# Mutations in an antibody Fv against actinodefensin-associated protein B

The target was actinodefensin-associated protein B, possibly represented here by a single domain.

Target sequence: MTAPARNPSGRFVLGPRVRLTWLPFGGAVLLNEKTLALAECVEEDAAVMGRLLAGERPDPGDPDVRRVVRDLLTSQWLVVTDEAK

Its binding site combined strands, helices and nearby loops, and the binder was an antibody Fv with heavy and light variable domains.

Starting design: VH: QVQLQQSGPRLVRPSQTLSLTCAISGDSVSSRSFGWSWIRQSPSRGLEWLGRTYLRLQWRNDYAVSVKSRITVNPDTSRNQFTLQLNSVTPEDTALYYCAREKVQYIIGFSSVINYWGQGTLVTVSS VL: QSALTQPASVSGSPGQSITISCTGTSSNIGGGKFVNWYQQHPDKAPKVLLYEDSERRSGVSSRFSGSKSGNTASLTISGLQAEDQADYHCSSLDSSNRTVFGGGTKLTVL

This is the structural model for those sequences.
């Protein structure tokens, strides 16, 4: 765990076979089409996810942003496309 | 800044319904990021979470098993408040009652934390 | 009767470190559910110190730290100070998303 990252934040993309649906009153639903697993983002978390997918770097000083990034990555709803990590 | 202001009677007779109100300022009771809960505290039982109401596609409630048959927690969106009703009280329901805001999230399954507590209302159930 | 087990009391002298345990079962802590820690001074409402096992609320000193292994979570307070004298409560969720508390721990600073 020591290889330098090209971009520490990398680029966030949806995980394999993940479908994202934005909810009409705010928030989002994520579906893994292979496993049929489901996750829901409340409005604030969906906004963070939307900014990540649009290429914005996460603010490491915001604990809500850190939580959203951690949870989306550890559950593989999002992945980072940095190569040669 | 969220503020929670509790109101309600401090003395209730056995077999009656205990009713408490929690007025919210600084947030909306309809925020999907929060749940709204009641907790009570007594020397013999410590902190005891009673239930929550929260908006997730529709209004939902979770209630502690010990009070599930007697409790109702309702949001009131027009007054930006939520209420506790506990039916058929006995002296064992004597406690300090708190309303609270929970931060909720669902990405890795449901999780919550009580991140703001009201001031508390001591309710005595006695003849 | 508390769903989570805490020691009733713990004591320490200023400058020491102390640890408060919180033990649950496979239906809550052992099932991967997060643990939160609350501090309560006399005659005041509790306040969250730590959430998600080890995340500190903004403004909470780094002297407070949390960990979890198996069915047991721990709150550690280093560099003990008089103001740390309080009741400490842990909480988690059960398998039906109900909040469950520990019995509470009274910390005395000698």

On the target, strand residues E40 and C41 led through V42 to the acidic helical residues E44 and D45. Another helical stretch presented R66, R67 and R70 beside D71 and L72. Binder residues are marked heavy or light, unmarked residues belong to the target, and numbering is sequential along each chain. All structures and binding effects were model predictions and may differ from what experiments would show.

## Design 1: heavy Q105P

Heavy Q105P replaced a CDR-H3 glutamine that lay against R67. Predicted binding worsened sharply relative to the start. The model could not place this variant reliably, but proline may have distorted the loop backbone.

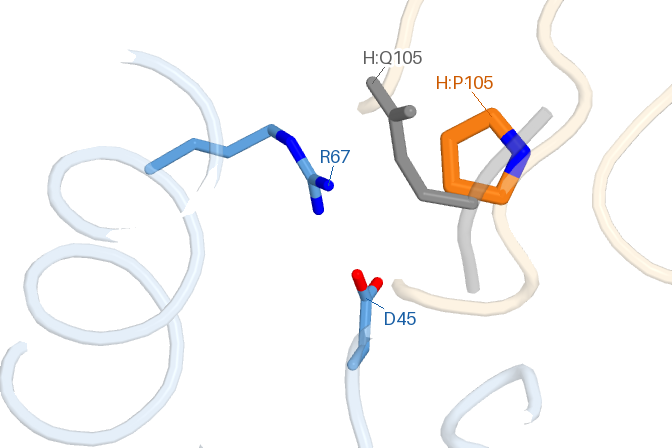
Heavy Q105P overlaid on the earlier pose near D45 and R67, with the old side chain gray, the new one orange and target residues blue. In every panel, a dashed line is a polar contact in that particular model; the text follows the consensus of the predictions, so the two can differ.

## Design 2: heavy Y106M

Heavy Y106M changed the CDR-H3 tyrosine that covered E40 and V42. In the predictions, the mutant looked like a large step backward. No dependable complex emerged; perhaps flexible methionine could not replace the broad aromatic face.

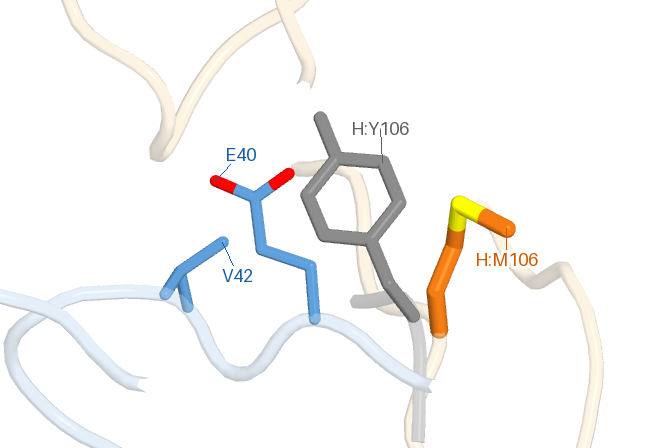
Heavy Y106M beside E40 and V42.

## Design 3: heavy V104W and heavy I108N

This design combined two CDR-H3 mutations: heavy V104W, where valine grazed V42, and heavy I108N, where isoleucine touched D71. The pair probably impaired binding severely, according to the model. The binding geometry was uncertain, and the effects of added bulk and added polarity could not be separated.

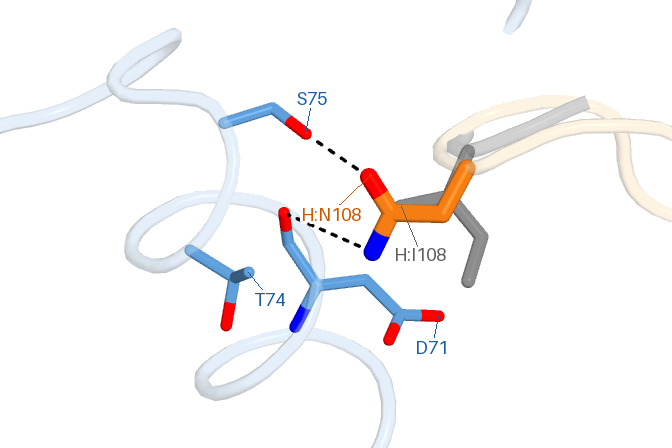
Heavy I108N beside D71, T74 and S75.

## Design 4: heavy K103E

Heavy K103E reversed the charge of a CDR-H3 lysine that formed a salt bridge with E44 but also sat near the positive R67. Engineered into the current lead, it greatly loosened predicted binding. No trustworthy pose resulted, although turning attraction to E44 into repulsion was a plausible cause.

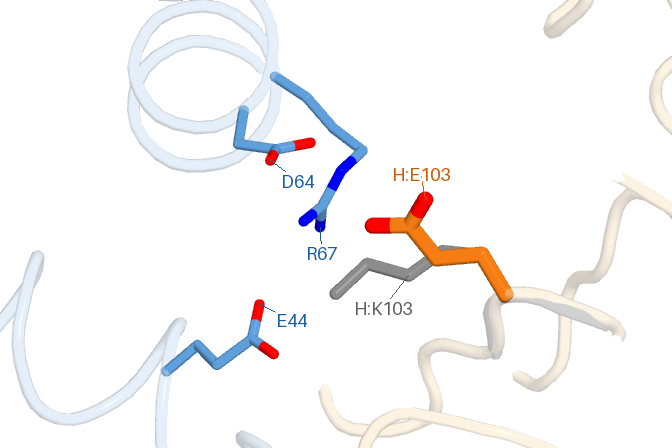
Heavy K103E overlaid on the earlier pose near E44, D64 and R67.

## Design 5: heavy I108A

Heavy I108A shortened the isoleucine resting against D71. Predicted binding improved, and this design became the current lead. Alanine still touched D71, and the backbone of heavy I107 gained a hydrogen bond to W77. The smaller side chain may have let the loop settle more favorably.

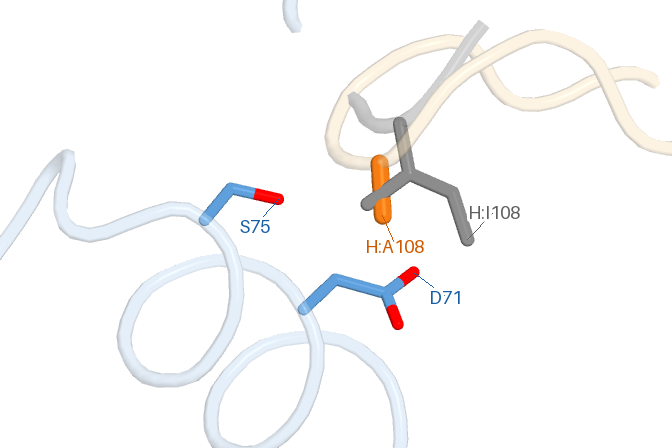
Heavy I108A beside D71 and S75.

## Design 6: heavy I107W

Heavy I107W enlarged the CDR-H3 isoleucine nestled among C41, D45, D71 and L72. As modelled, the mutant looked like a major setback. It had no reliable placement, possibly because the indole ring was too large for that space.

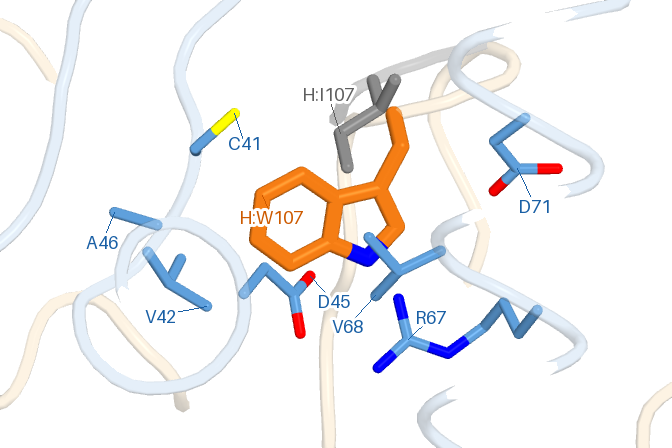
Heavy I107W overlaid on the earlier pose among C41, V42, D45, A46, R67, V68 and D71.

## Design 7: light E52S

Light E52S trimmed a CDR-L2 glutamate that, in the current lead, lay along R67 and formed salt bridges with R67 and R70. The model indicated that it probably impaired binding substantially. Serine scarcely reached either arginine. Heavy Q105 gained a hydrogen bond to R67 and light E55 a salt bridge with R70, but these apparently could not make up for the lost side-chain contact.

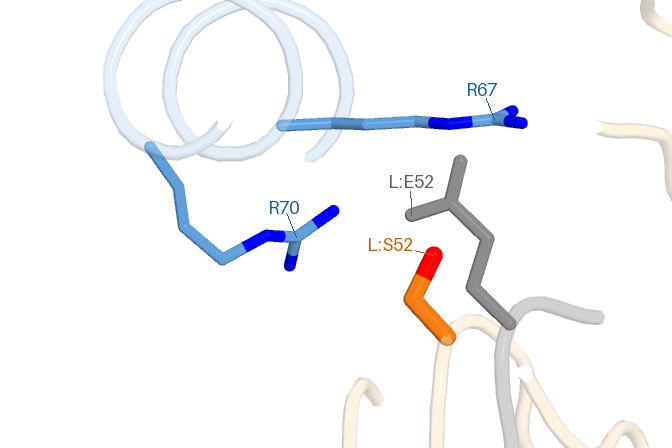
Light E52S beside R67 and R70.

## Design 8: heavy R56H

Heavy R56H replaced a CDR-H2 arginine that had formed a salt bridge with E40 at the start but only brushed it in the current lead. Introduced there, the mutation greatly tightened predicted binding and was carried forward. Histidine rested against E40, while heavy R32 in CDR-H1 gained a salt bridge with the same glutamate. The compact ring likely fitted better and allowed another arginine to supply the charge.

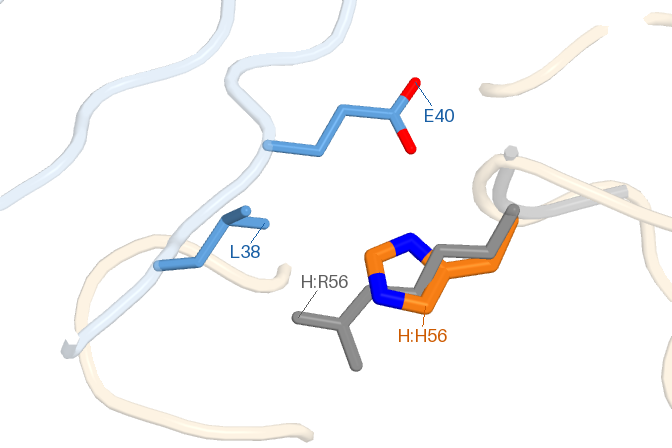
Heavy R56H beside L38 and E40.

## Design 9: light E55W

Light E55W removed the CDR-L2 glutamate that formed a salt bridge with R66. Computed binding worsened markedly. Tryptophan lay against P63 and R66, and heavy K103 was no longer close to R67. Neither change seemed to compensate for the lost charge pair.

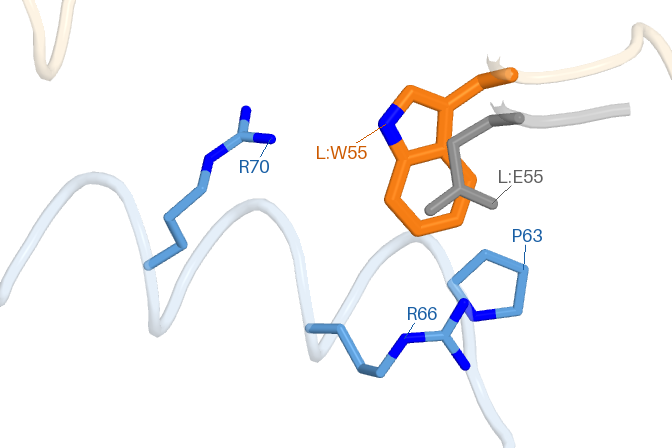
Light E55W beside P63, R66 and R70.

## Design 10: heavy Y106K and heavy A108K

Heavy Y106K and heavy A108K put lysines where tyrosine touched E40 and V42 and alanine touched D71. The double mutant looked like a large step backward in predicted binding. No convincing complex formed, so neither mutation could be singled out. Nearby acidic residues were apparently not enough to accommodate both long, charged side chains.

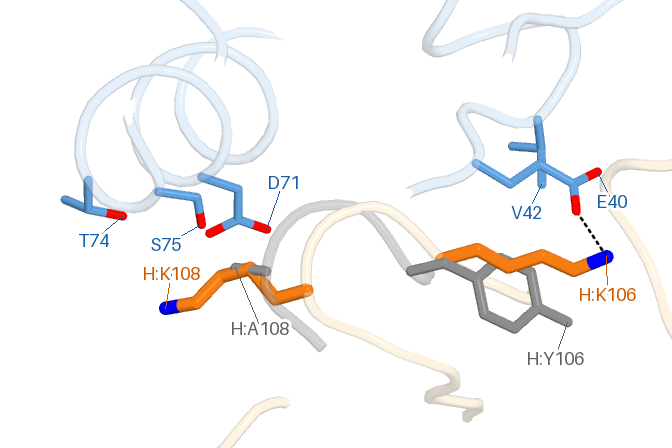
Heavy Y106K and heavy A108K beside E40, V42, D71, T74 and S75.

## Design 11: light R57A

Light R57A shortened a CDR-L2 arginine with no persistent target contact. By the model's estimate, it probably made no difference to binding, and it was not kept. Alanine also failed to engage the target, consistent with a position outside the interface.

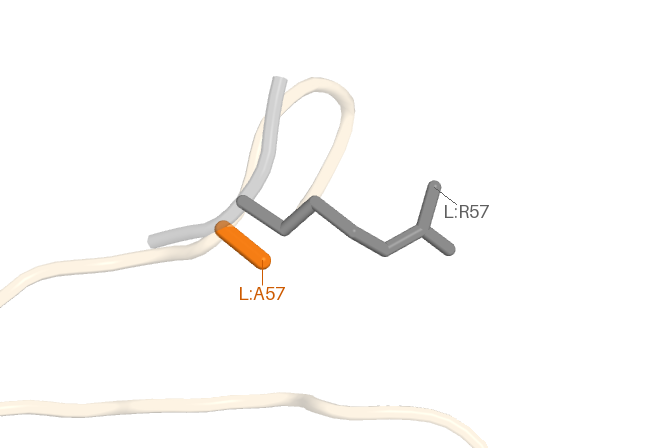
Light R57A, with no target residue near enough to draw.

## Design 12: light K33R

Light K33R replaced a CDR-L1 lysine that made no consistent contact with the target. Built into the current lead, it roughly preserved predicted binding and was not carried forward. Arginine retained the charge and found no lasting partner, which likely explained the result.

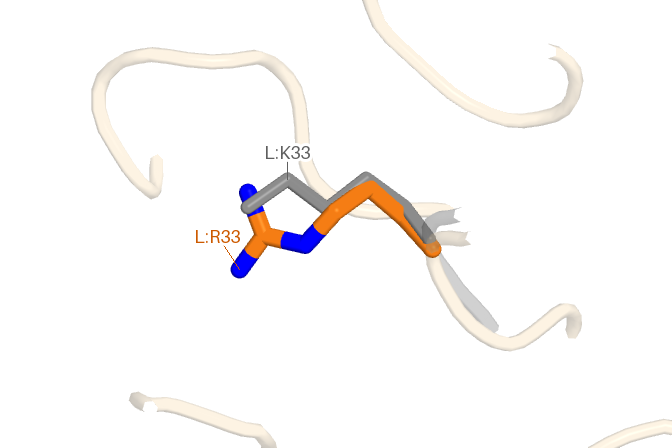
Light K33R, with no target residue within drawing range.

## Design 13: heavy I107N

Heavy I107N put a polar amide in place of the isoleucine touching C41, D45, D71 and L72. Predicted binding worsened greatly. The backbone kept its hydrogen bond to W77 and added one to the E40 backbone, but the side-chain packing disappeared. A snug nonpolar fit appeared to matter more than the added bond.

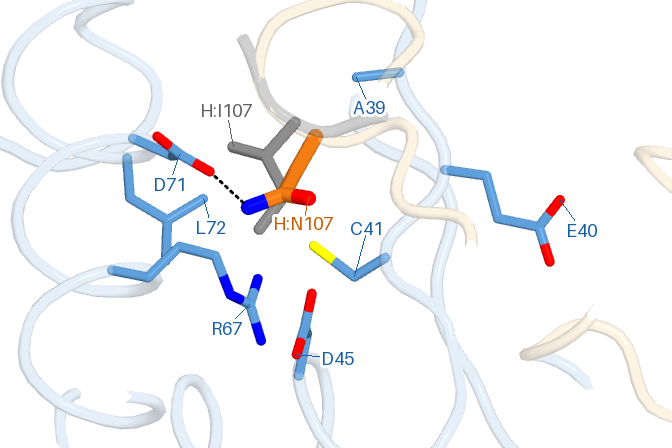
Heavy I107N among A39, E40, C41, D45, R67, D71 and L72.

## Design 14: heavy I107R

Heavy I107R introduced arginine at the same position, where isoleucine contacted the acidic D45 and D71 as well as C41 and L72. The mutant looked far worse in the predictions. Its pose remained unresolved; arginine was plausibly too long and polar for the space.

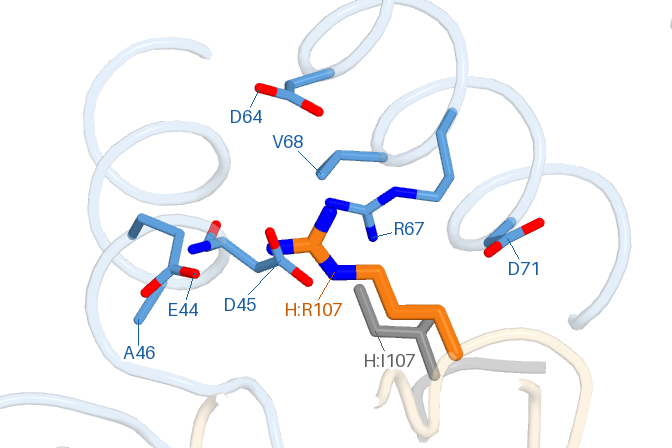
Heavy I107R overlaid on the earlier pose among E44, D45, A46, D64, R67, V68 and D71.

## Design 15: heavy Q105W and heavy Y106I

Heavy Q105W and heavy Y106I changed the glutamine against R67 and the tyrosine over E40 and V42. Together they probably impaired binding badly, as modelled. Tryptophan maintained contact with R67, but isoleucine only skimmed A39 and E40. Heavy H56 gained a hydrogen bond to the E40 backbone, while R67 lost its salt bridge with light E52 and its proximity to heavy K103. Losing the tyrosine's packing was a plausible cause, though this design did not isolate it.

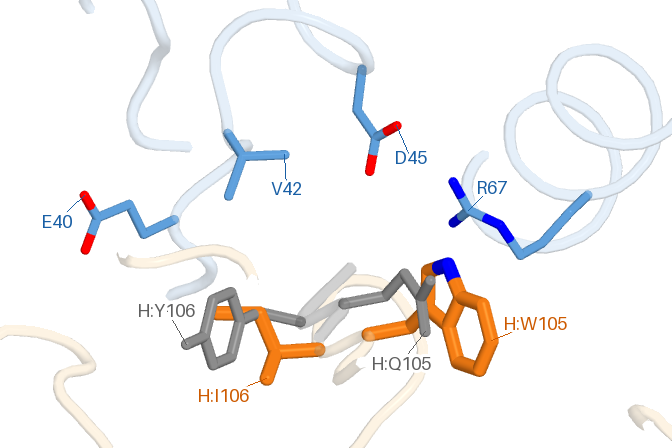
Heavy Q105W and heavy Y106I beside E40, V42, D45 and R67.

## Design 16: heavy L57F and heavy Q105H

Heavy L57F replaced a CDR-H2 leucine that touched E40 and hydrogen-bonded to it through its backbone, while heavy Q105H replaced the glutamine against R67. Engineered into the current lead, the pair tightened predicted binding, and both were kept.

Phenylalanine lost the backbone bond but reached V29 and L38 as well as E40. Histidine stayed against R67 and formed hydrogen bonds to D45 and R67. Heavy K103 gained packing against E44 and was no longer near R67, and light E52 lost its R67 salt bridge. Broader hydrophobic coverage and the new hydrogen bonds may both have helped, but neither mutation was tested alone.

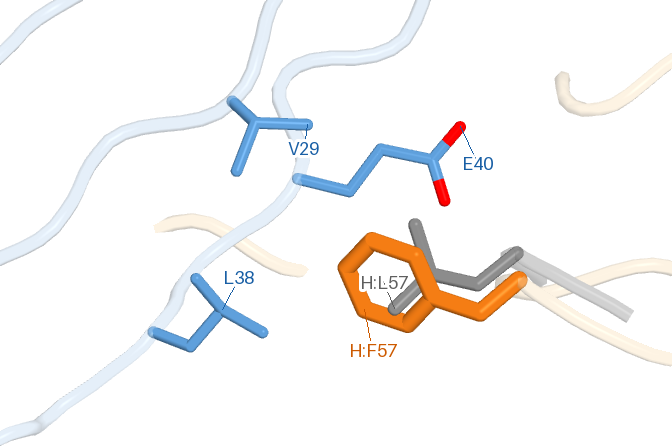
Heavy L57F beside V29, L38 and E40.

## Design 17: heavy Y106E and light F34E

Heavy Y106E and light F34E replaced the tyrosine over E40 and V42 and a CDR-L1 phenylalanine against R70. Modelled binding worsened sharply. Light E34 formed salt bridges with R67 and R70, but heavy E106 put a negative charge near E40.

Light E52 switched its salt bridge from R70 to R67, heavy I107 reached V68, and heavy S111 replaced heavy H105 as a hydrogen-bond partner of R67. Heavy K103 lost its packing against E44. Repulsion and lost aromatic contact may have outweighed the gains, though each mutation's share was unknown.

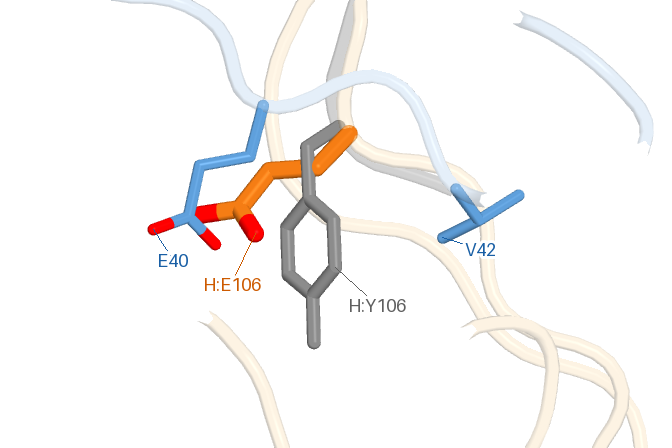
Heavy Y106E beside E40 and V42.

## Design 18: light E52W

Light E52W replaced the glutamate that lay along R67 and formed a salt bridge with R70. Honestly, the prediction looked like a wash, and the current lead stayed unchanged. Tryptophan rested against D64 and R67, light F34 gained contact with R67, and light E55 reached P63. A hydrogen bond to R67 again passed from heavy H105 to heavy S111. Added packing may have offset the lost salt bridge in a way serine could not.

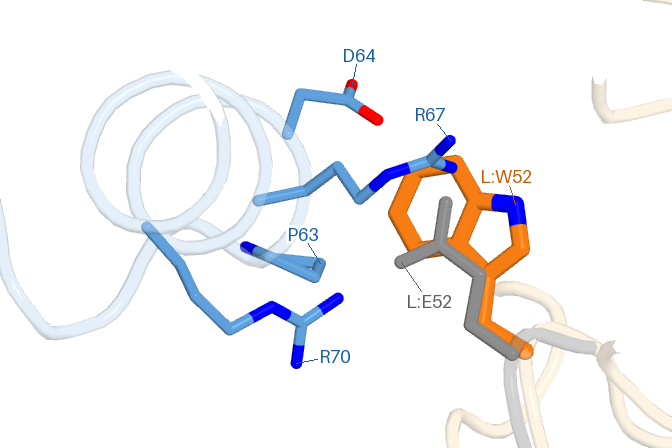
Light E52W beside P63, D64, R67 and R70.

## The final design

Design 16 ranked best overall, with predicted binding far better than the start and a confidently modelled interface. It carried heavy R56H, L57F, Q105H and I108A, with the light chain unchanged.

Final sequences: VH: QVQLQQSGPRLVRPSQTLSLTCAISGDSVSSRSFGWSWIRQSPSRGLEWLGRTYLHFQWRNDYAVSVKSRITVNPDTSRNQFTLQLNSVTPEDTALYYCAREKVHYIAGFSSVINYWGQGTLVTVSS VL: QSALTQPASVSGSPGQSITISCTGTSSNIGGGKFVNWYQQHPDKAPKVLLYEDSERRSGVSSRFSGSKSGNTASLTISGLQAEDQADYHCSSLDSSNRTVFGGGTKLTVL

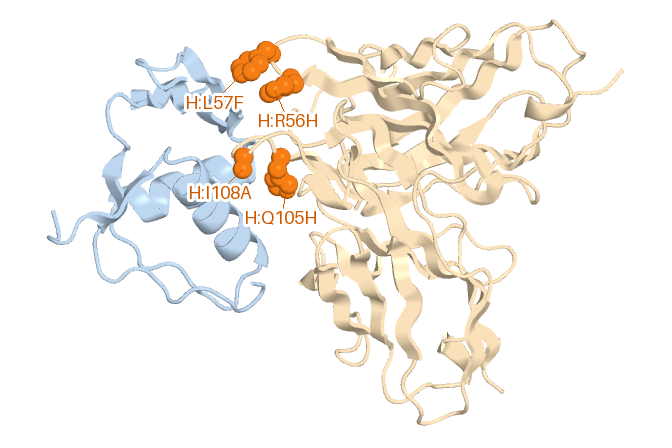
The whole final complex, with the target pale blue, the binder pale orange and side chains that differ from the start shown as orange spheres.

## What this target wanted from a binder

In CDR-H3, the predictions favored a medium-sized, nonpolar isoleucine at heavy 107, tyrosine at heavy 106 over E40 and V42, a positive heavy 103 paired with E44, and a small alanine at heavy 108. Around E40, they favored histidine at heavy 56, accompanied by a salt bridge from heavy R32. Phenylalanine at heavy 57, reaching V29 and L38, and histidine at heavy 105, linking D45 and R67, were favored as a pair.

Along the target's arginine-rich helix, the preferred designs kept an acid at light 55 for R66 and a side chain at light 52 large enough to lie against R67, either glutamate or tryptophan.

The predictions argued against bulky or polar replacements at heavy 107, removing the tyrosine at heavy 106, proline at heavy 105, charge reversal at heavy 103, serine at light 52 and tryptophan at light 55. The mutations at light 33 and 57, outside the contact surface, offered no predicted gain.